Sequential mutants of a 63-residue minibinder against 2-C-methyl-D-erythritol 2,4-cyclodiphosphate synthase

The target was 2-C-methyl-D-erythritol 2,4-cyclodiphosphate synthase, with the sequence: MRIGHGFDVHAFGGEGPIIIGGVRIPYEKGLLAHSDGDVALHALTDALLGAAALGDIGKLFPDTDPAFKGADSRELLREAWRRIQAKGYTLGNVDVTIIAQAPKMLPHIPQMRVFIAEDLGCHMDDVNVKATTTEKLGFTGRGEGIACEAVALLIKATK
The starting minibinder had the sequence: GLEDLSKEERLEVFLDFFGYTLEQVRKHPKLYREIVETYRDIKPFYSEELNRLFDETIEEVER

Predicted complex (target, then binder):
């Protein structure tokens, strides 16, 4: 079995909505990014790639690669997963932690789990998403941005 | 119970469930509409009782 960890942060800026876990969440601010700014899916993609020793999202999908120009973070997640499966891995489980003072994540978590399970081709029971504040401490507590961590477990398929 | 709350208090409960304040929606006029649209997309994940209460609240506000 193999583990991977991912971490991503984006600052607030511009107008909402934000995209987290594939879900559009209303907010007065957006997230600053070259992509859709989906910190949860970016962290998750990095965790999966890390577990497979395939680097990170930036290595697989450089901003300069026209093949993925305009792709949203769910498309990048699915492509990363396809490559991981091609290496002979199957999914164990994933666990995602969203760190944000606002907006509230809890109401949207069921839909995030559905999207992630669809993209990974797995049961909902293999996908956990949770959220926490930092009690108004630090950059997340000051409402300056959103951070996300993810952990992934891969199982090597038997041939 | 929720039947004891004013119209404005019921709206605050709905907004608070999604993590918003009345001040936010007053300051950002399009935000309320976006919250309602989002709720309608994800309401299948909630109980019928909760959805009925929220639908009634939205209906009152838009009346």
All structures, and all effects of the changes described here, were computed from models of the complex and its interface; none was measured by experiment.

The first mutant carried two changes, G19P and F45Y. Gly19 sat in the loop after the binder's first helix, and Phe45 lay near the end of its third. The parent, here the starting design, could not be placed on the target with confidence, so what either residue touched was unknown. Together, the G19P and F45Y changes seemed to hurt, with predicted binding plainly worse, and the parent was kept. The mutant could not be placed reliably either. Proline stiffens a loop and tyrosine adds a hydroxyl to the ring, but nothing in the models showed which change mattered, or why.

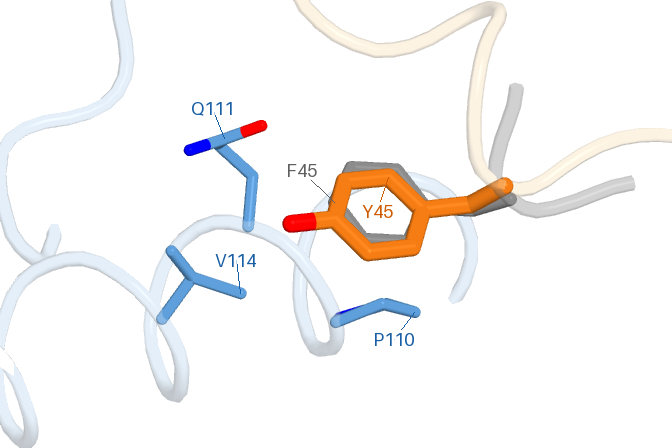
Close-up of F45Y, with the old side chain in gray, the new one in orange and target residues Pro110, Gln111 and Val114 in blue. Throughout, dashed lines are the polar contacts of just the one model drawn; the description keeps to bonds found in a majority of the models.

The next mutant tested F17H alone. Phe17 was in the first helix, close to the loop containing Gly19, and its contacts in the parent were still undefined. The predicted affinity conferred by F17H trailed that of the parent by a clear margin, so phenylalanine stayed. No dependable arrangement of the complex emerged for the mutant. Histidine keeps an aromatic ring but is smaller and more polar, so a loss of nonpolar character is a possible reason, though no contact was available to confirm it.

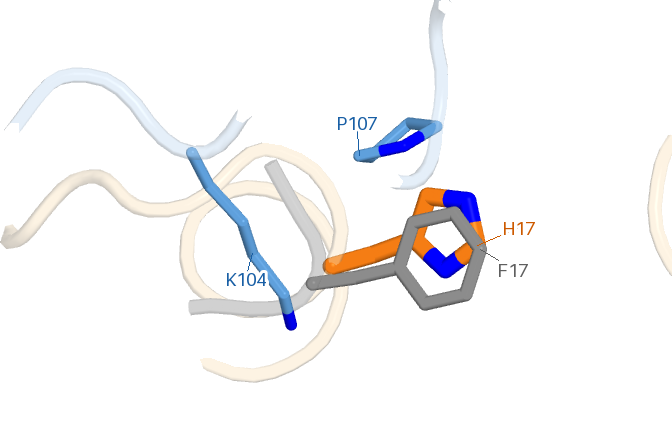
Close-up of F17H, with target residues Lys104 and Pro107.

Position 17 was changed again in a mutant that combined F17L with Y20F. Tyr20 belonged to the loop just after the first helix. Neither residue had a contact in the parent that could be trusted. Here F17L and Y20F together lowered predicted binding, again plainly, and neither was carried forward. The interface of the mutant remained unresolved. Leucine is nonpolar but lacks an aromatic ring, while phenylalanine at position 20 lacks tyrosine's hydroxyl. Either loss could have contributed, and the pair does not show which one did.

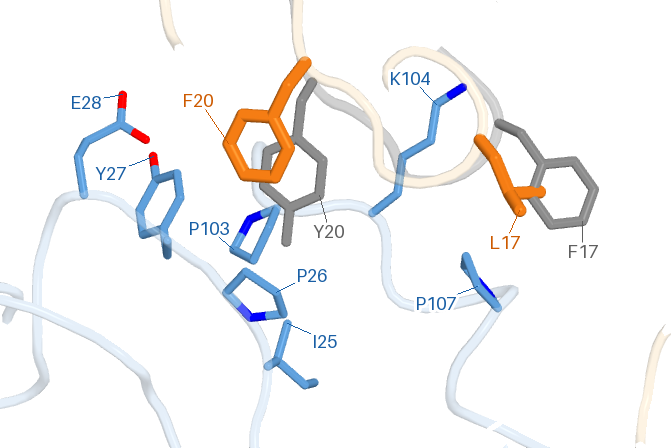
Close-up of F17L and Y20F, with target residues including Pro26, Lys104 and Pro107.

The following mutant made one change, T38L, in the middle of the third helix. Thr38 had no assignable contact, because the parent still lacked a dependable placement. The T38L change seemed to hurt in the prediction, and plainly so; threonine was retained. The mutant's own contacts were also uncertain. Leucine is bulkier than threonine and has no hydroxyl, so size or lost polarity may have been unfavorable at this point on the helix. That remains an inference, since no modelled contact supported it.

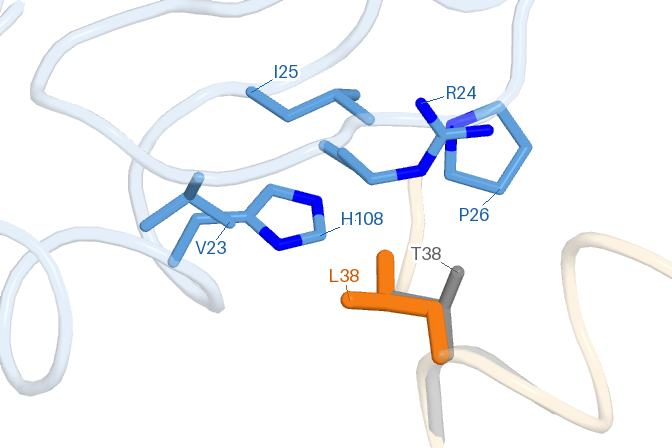
Close-up of T38L, with target residues including Arg24, Pro26 and His108.

Phe45, near the end of the third helix, was then replaced by the larger aromatic residue in F45W. What Phe45 touched in the parent was not yet known. The predicted affinity conferred by F45W equaled that of the parent, or came close enough that no difference could be claimed, and the parent was left as it was. The mutant gave no reliable contacts. Tryptophan preserves a large, mostly nonpolar aromatic surface, which may explain why the exchange appeared neutral.

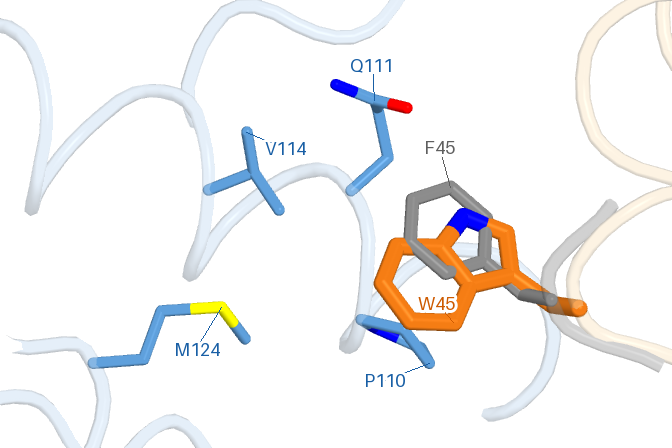
Close-up of F45W, with target residues Pro110, Gln111, Val114 and Met124.

Position 38 was revisited with T38S, again as a single change. Thr38, on the third helix, still had no contact that could be described in the parent. Here T38S raised predicted binding by a large margin, and serine became part of the parent. The complex could now be placed with confidence, and binder Ser38 lay against target Pro26. Serine keeps the hydroxyl of threonine but lacks its methyl group, so the smaller side chain probably allowed a closer fit beside the proline.

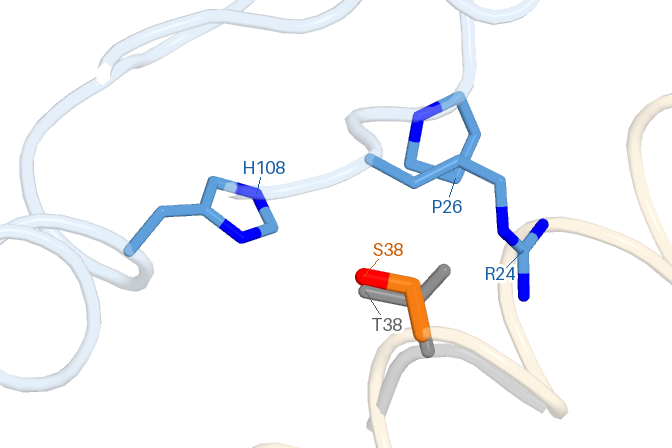
Close-up of T38S, with target residues Arg24, Pro26 and His108.

The next mutant paired K7E with S38I. Lys7, in the first helix, had no lasting contact with the target, whereas Ser38 rested on target Pro26. The K7E and S38I changes together seemed to hurt, and the predicted loss was large; the parent kept Lys7 and Ser38. Confidence in the placement disappeared, so no replacement contacts could be read. Isoleucine is much bulkier than serine and has no hydroxyl, which may have spoiled the fit against Pro26. The reversal of charge at position 7 was made at the same time, however, and its share is unknown.

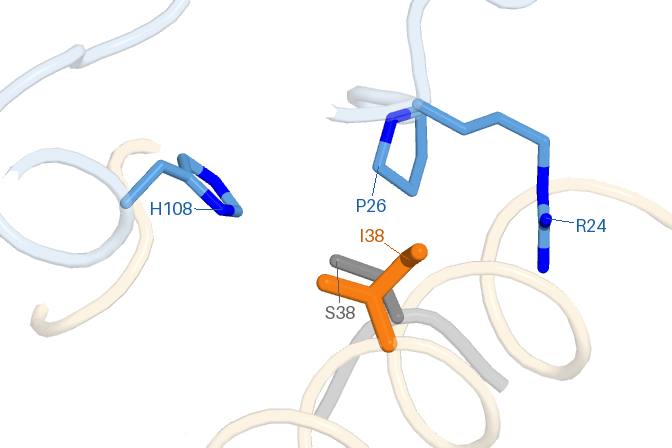
Close-up of S38I, with target residues Arg24, Pro26 and His108.

G19Q and L31H were then introduced together. Gly19, in the loop after the first helix, made only slight contact with target Lys104. Leu31, early in the third helix, packed against target Pro26 and Tyr27. The predicted affinity conferred by G19Q with L31H trailed that of the parent by a wide margin, and both original residues were kept. The interface could no longer be modelled reliably. Histidine is more polar than leucine and so probably suits a nonpolar contact with Pro26 and Tyr27 less well, but the added side chain at position 19 may have been equally to blame.

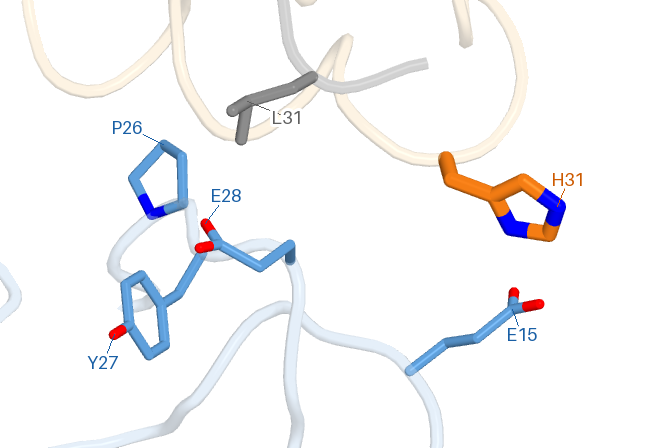
Close-up of L31H laid onto the pose of the earlier design, with target residues Glu15, Pro26, Tyr27 and Glu28.

Another double mutant carried Y20N and E37P. The side chain of Tyr20, in the loop after the first helix, hydrogen-bonded to the backbone of target Pro26 and also packed against that residue. Glu37, within the third helix, had no stable contact with the target. Here Y20N and E37P together lowered predicted binding severely, and the parent was unchanged. No trustworthy contacts remained. Asparagine lacks the aromatic ring that tyrosine set against Pro26, while proline tends to disrupt a helix when placed inside it. Both are plausible causes, and the mutant does not separate them.

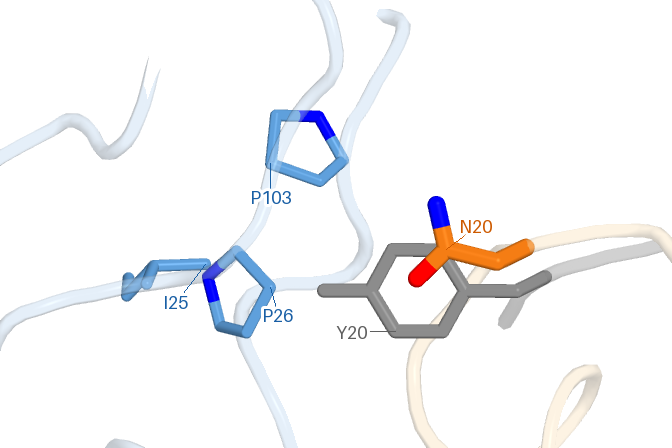
Close-up of Y20N, with target residues Ile25, Pro26 and Pro103.

G19Y was next combined with H28Y. Gly19 still only grazed target Lys104, and His28, in the loop leading into the third helix, packed against target Glu28. The G19Y and H28Y changes seemed to hurt, with a large predicted loss, and neither entered the parent. The mutant could not be positioned with confidence. Histidine can carry a positive charge, which would suit a neighboring glutamate, and tyrosine cannot. Even so, a bulky ring had also replaced glycine's single hydrogen, and the two effects were not tested apart.

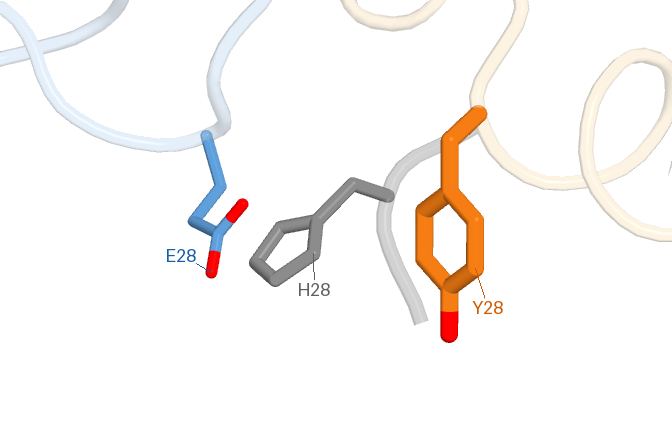
Close-up of H28Y laid onto the pose of the earlier design, with target residue Glu28.

A single change followed, I42A, in the later part of the third helix. In the parent, Ile42 packed against target Pro107 and Gln111. The predicted affinity conferred by I42A trailed that of the parent by a large margin, so isoleucine was kept. The mutant lost its dependable placement, and no new contacts could be assigned. Alanine is nonpolar like isoleucine but much smaller, so the likely reason is lost packing surface against Pro107 and Gln111. With no other change present, the predicted loss belongs to this substitution.

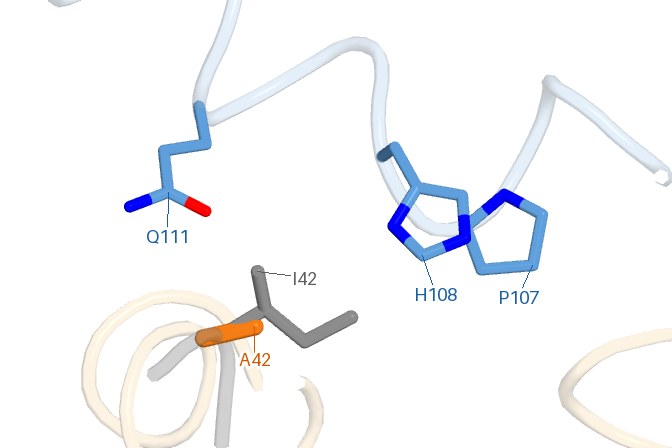
Close-up of I42A, with target residues Pro107, His108 and Gln111.

The next mutant joined L22E to E34Q. Leu22, in the short second helix, had no steady contact with the target, while Glu34, in the third helix, packed against target Pro26. Here L22E and E34Q together raised predicted binding plainly, and both were carried forward. Glu22 still made no steady contact. Gln34 kept its place on Pro26 and also packed against target Pro17. Removing the negative charge at position 34 may have suited this proline surface better, but the contribution of L22E was not isolated and the contacts do not reveal one.

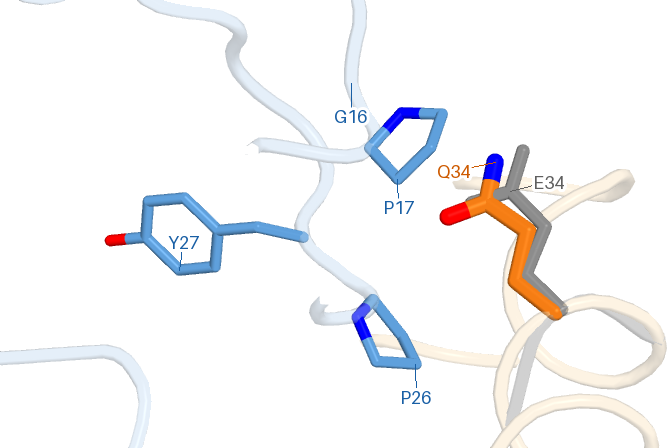
Close-up of E34Q, with target residues Gly16, Pro17, Pro26 and Tyr27.

G19V was then paired with Y46L. Gly19 continued to make only marginal contact with target Lys104. Tyr46, in the loop after the third helix, used its side chain to hydrogen-bond to the backbone of target Pro107. The G19V and Y46L changes seemed to hurt, and the predicted loss was large; the parent retained both residues. The contacts of the mutant could not be established. Leucine cannot form the tyrosine's hydrogen bond, and valine adds bulk where glycine had none. The combined result does not say which difference was costly.

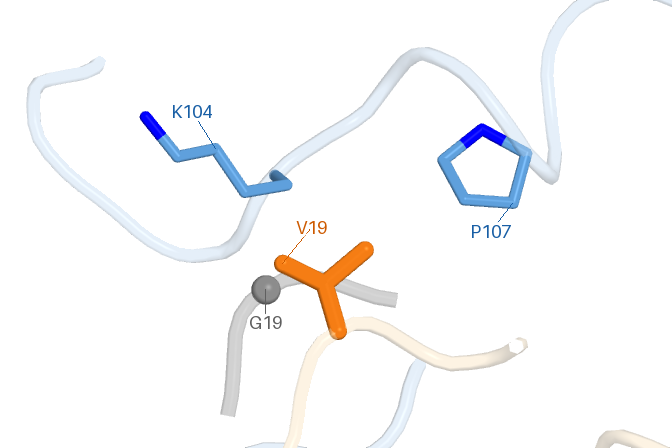
Close-up of G19V, with target residues Lys104 and Pro107.

Positions 19 and 28 were changed together once more, as G19W and H28N. Gly19 lightly touched target Lys104, and His28 packed against target Glu28, as before. The predicted affinity conferred by G19W with H28N fell far short of that of the parent, which was kept. The model again offered no reliable placement. Tryptophan is the largest natural side chain and may not have fitted in the space left by glycine. Asparagine is also smaller than histidine and cannot take up a positive charge, so a weaker interaction with Glu28 remained possible.

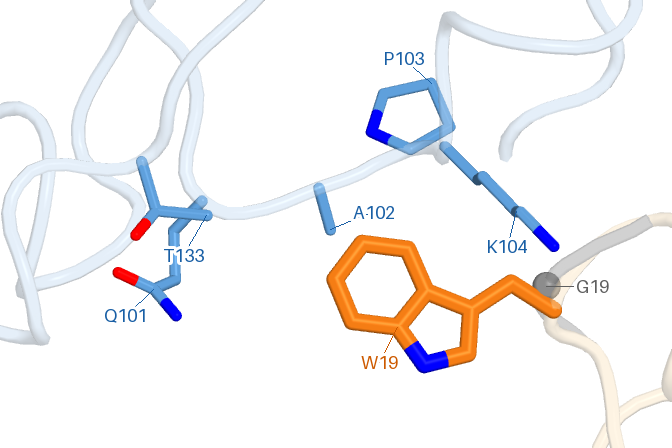
Close-up of G19W, with target residues including Pro103, Lys104 and Thr133.

The mutant after that combined K7D with F18Y. Lys7 had no steady contact, and Phe18, near the end of the first helix, packed against target Pro107. Here K7D and F18Y together lowered predicted binding plainly, and the parent stood. This time the interface could be read. Asp7 remained without a steady contact, while Tyr18 packed against target Pro26 and His108 instead of Pro107. Binder Phe17 and Tyr46 now packed against Pro107, and the backbone of Asp16 hydrogen-bonded to target Lys104, but the hydrogen bond between binder Gln24 and target Glu28 was lost. The added hydroxyl may have favored this rearrangement, though the contacts alone do not explain the poorer prediction.

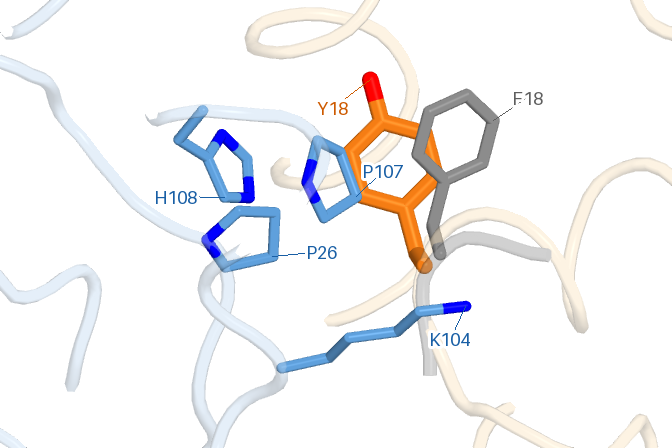
Close-up of F18Y, with target residues Pro26, Lys104, Pro107 and His108.

F45Q and Y46I altered two neighbors at the end of the third helix and the start of the following loop. Phe45 packed against target Pro110, Gln111 and Val114, and the side chain of Tyr46 hydrogen-bonded to the backbone of Pro107. The F45Q and Y46I changes together seemed to do nothing to predicted binding, and the parent was not replaced. Gln45 still packed against Pro110 and Gln111 and gained a hydrogen bond to Gln111, but lost Val114. Ile46 had no steady contact. Elsewhere, Phe18 moved from Pro107 to His108, Phe17 packed against Pro107, the Asp16 backbone bonded to Lys104, and the bond from Gln24 to Glu28 disappeared. These gains and losses may have balanced.

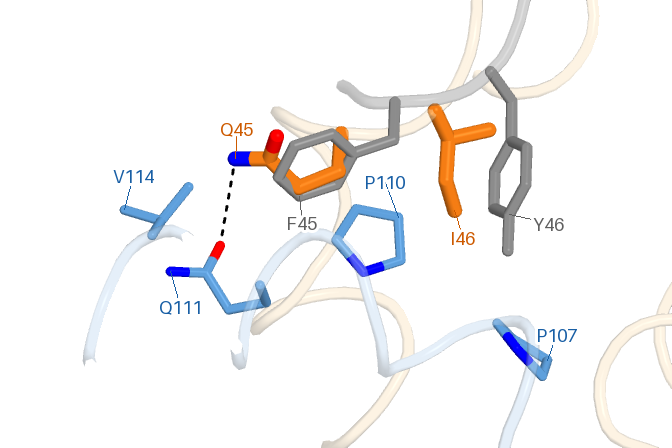
Close-up of F45Q and Y46I, with target residues Pro107, Pro110, Gln111 and Val114.

Another mutant combined Q34W with L53F. Gln34, in the third helix, packed against target Pro17 and Pro26, whereas Leu53, in the fourth helix, had no steady contact. The predicted affinity conferred by Q34W with L53F exceeded that of the parent plainly, and both changes were adopted. Trp34 packed against target Glu15, Gly16, Pro17 and Pro26, while Phe53 still had no steady contact. The broad aromatic side chain probably covered more of this proline-containing surface than glutamine could, although any indirect effect of L53F was not tested separately.

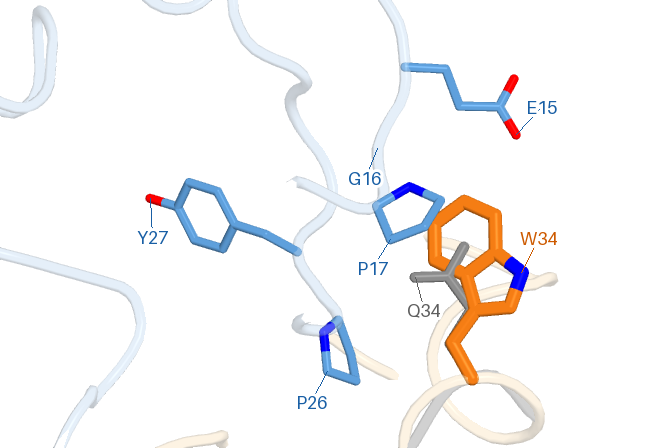
Close-up of Q34W, with target residues Glu15, Gly16, Pro17, Pro26 and Tyr27.

This mutant was the overall best. It differed from the starting design by L22E, E34W, T38S and L53F, and its predicted binding was far better. Its sequence was: GLEDLSKEERLEVFLDFFGYTEEQVRKHPKLYRWIVESYRDIKPFYSEELNRFFDETIEEVER

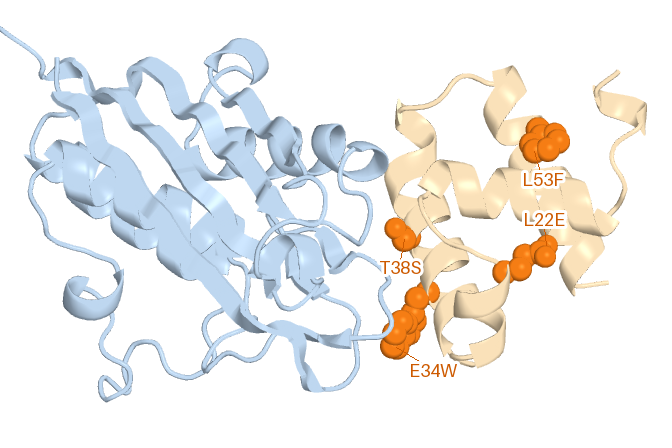
The whole final complex, with the target in pale blue, the binder in pale orange and the side chains that differ from the start shown as orange spheres.

For this target, the predictions favor a third helix that presents a mostly nonpolar face. Position 34 appears to suit a broad aromatic residue over target Pro17 and Pro26, although both steps there came with changes elsewhere. Position 38 calls for a small side chain beside Pro26: serine was favored over threonine, while leucine and isoleucine appeared in weaker mutants, the latter alongside K7E. Position 42 needs more nonpolar bulk than alanine provides. Leu31 and Ile35 also cover Pro26, and Lys30 forms a salt bridge with target Glu15; keeping all three is reasonable, though positions 30 and 35 were never varied.

Around this helix, Phe17, Phe18 and Tyr20 are worth keeping, with the firmest evidence at position 17, where histidine alone was unfavorable. His28 suits target Glu28, but its replacements were always combined with changes at Gly19. Glycine is the cautious choice at position 19, since every larger residue tried there accompanied a loss, never in isolation. Position 45 is more tolerant, because tryptophan appeared neutral, as did glutamine when paired with Y46I. That pair also suggests that the hydrogen bond from Tyr46 is useful but not indispensable. The main things to avoid are bulk at position 38, lost packing at position 42 and, more tentatively, any side chain at position 19 or a proline within the third helix.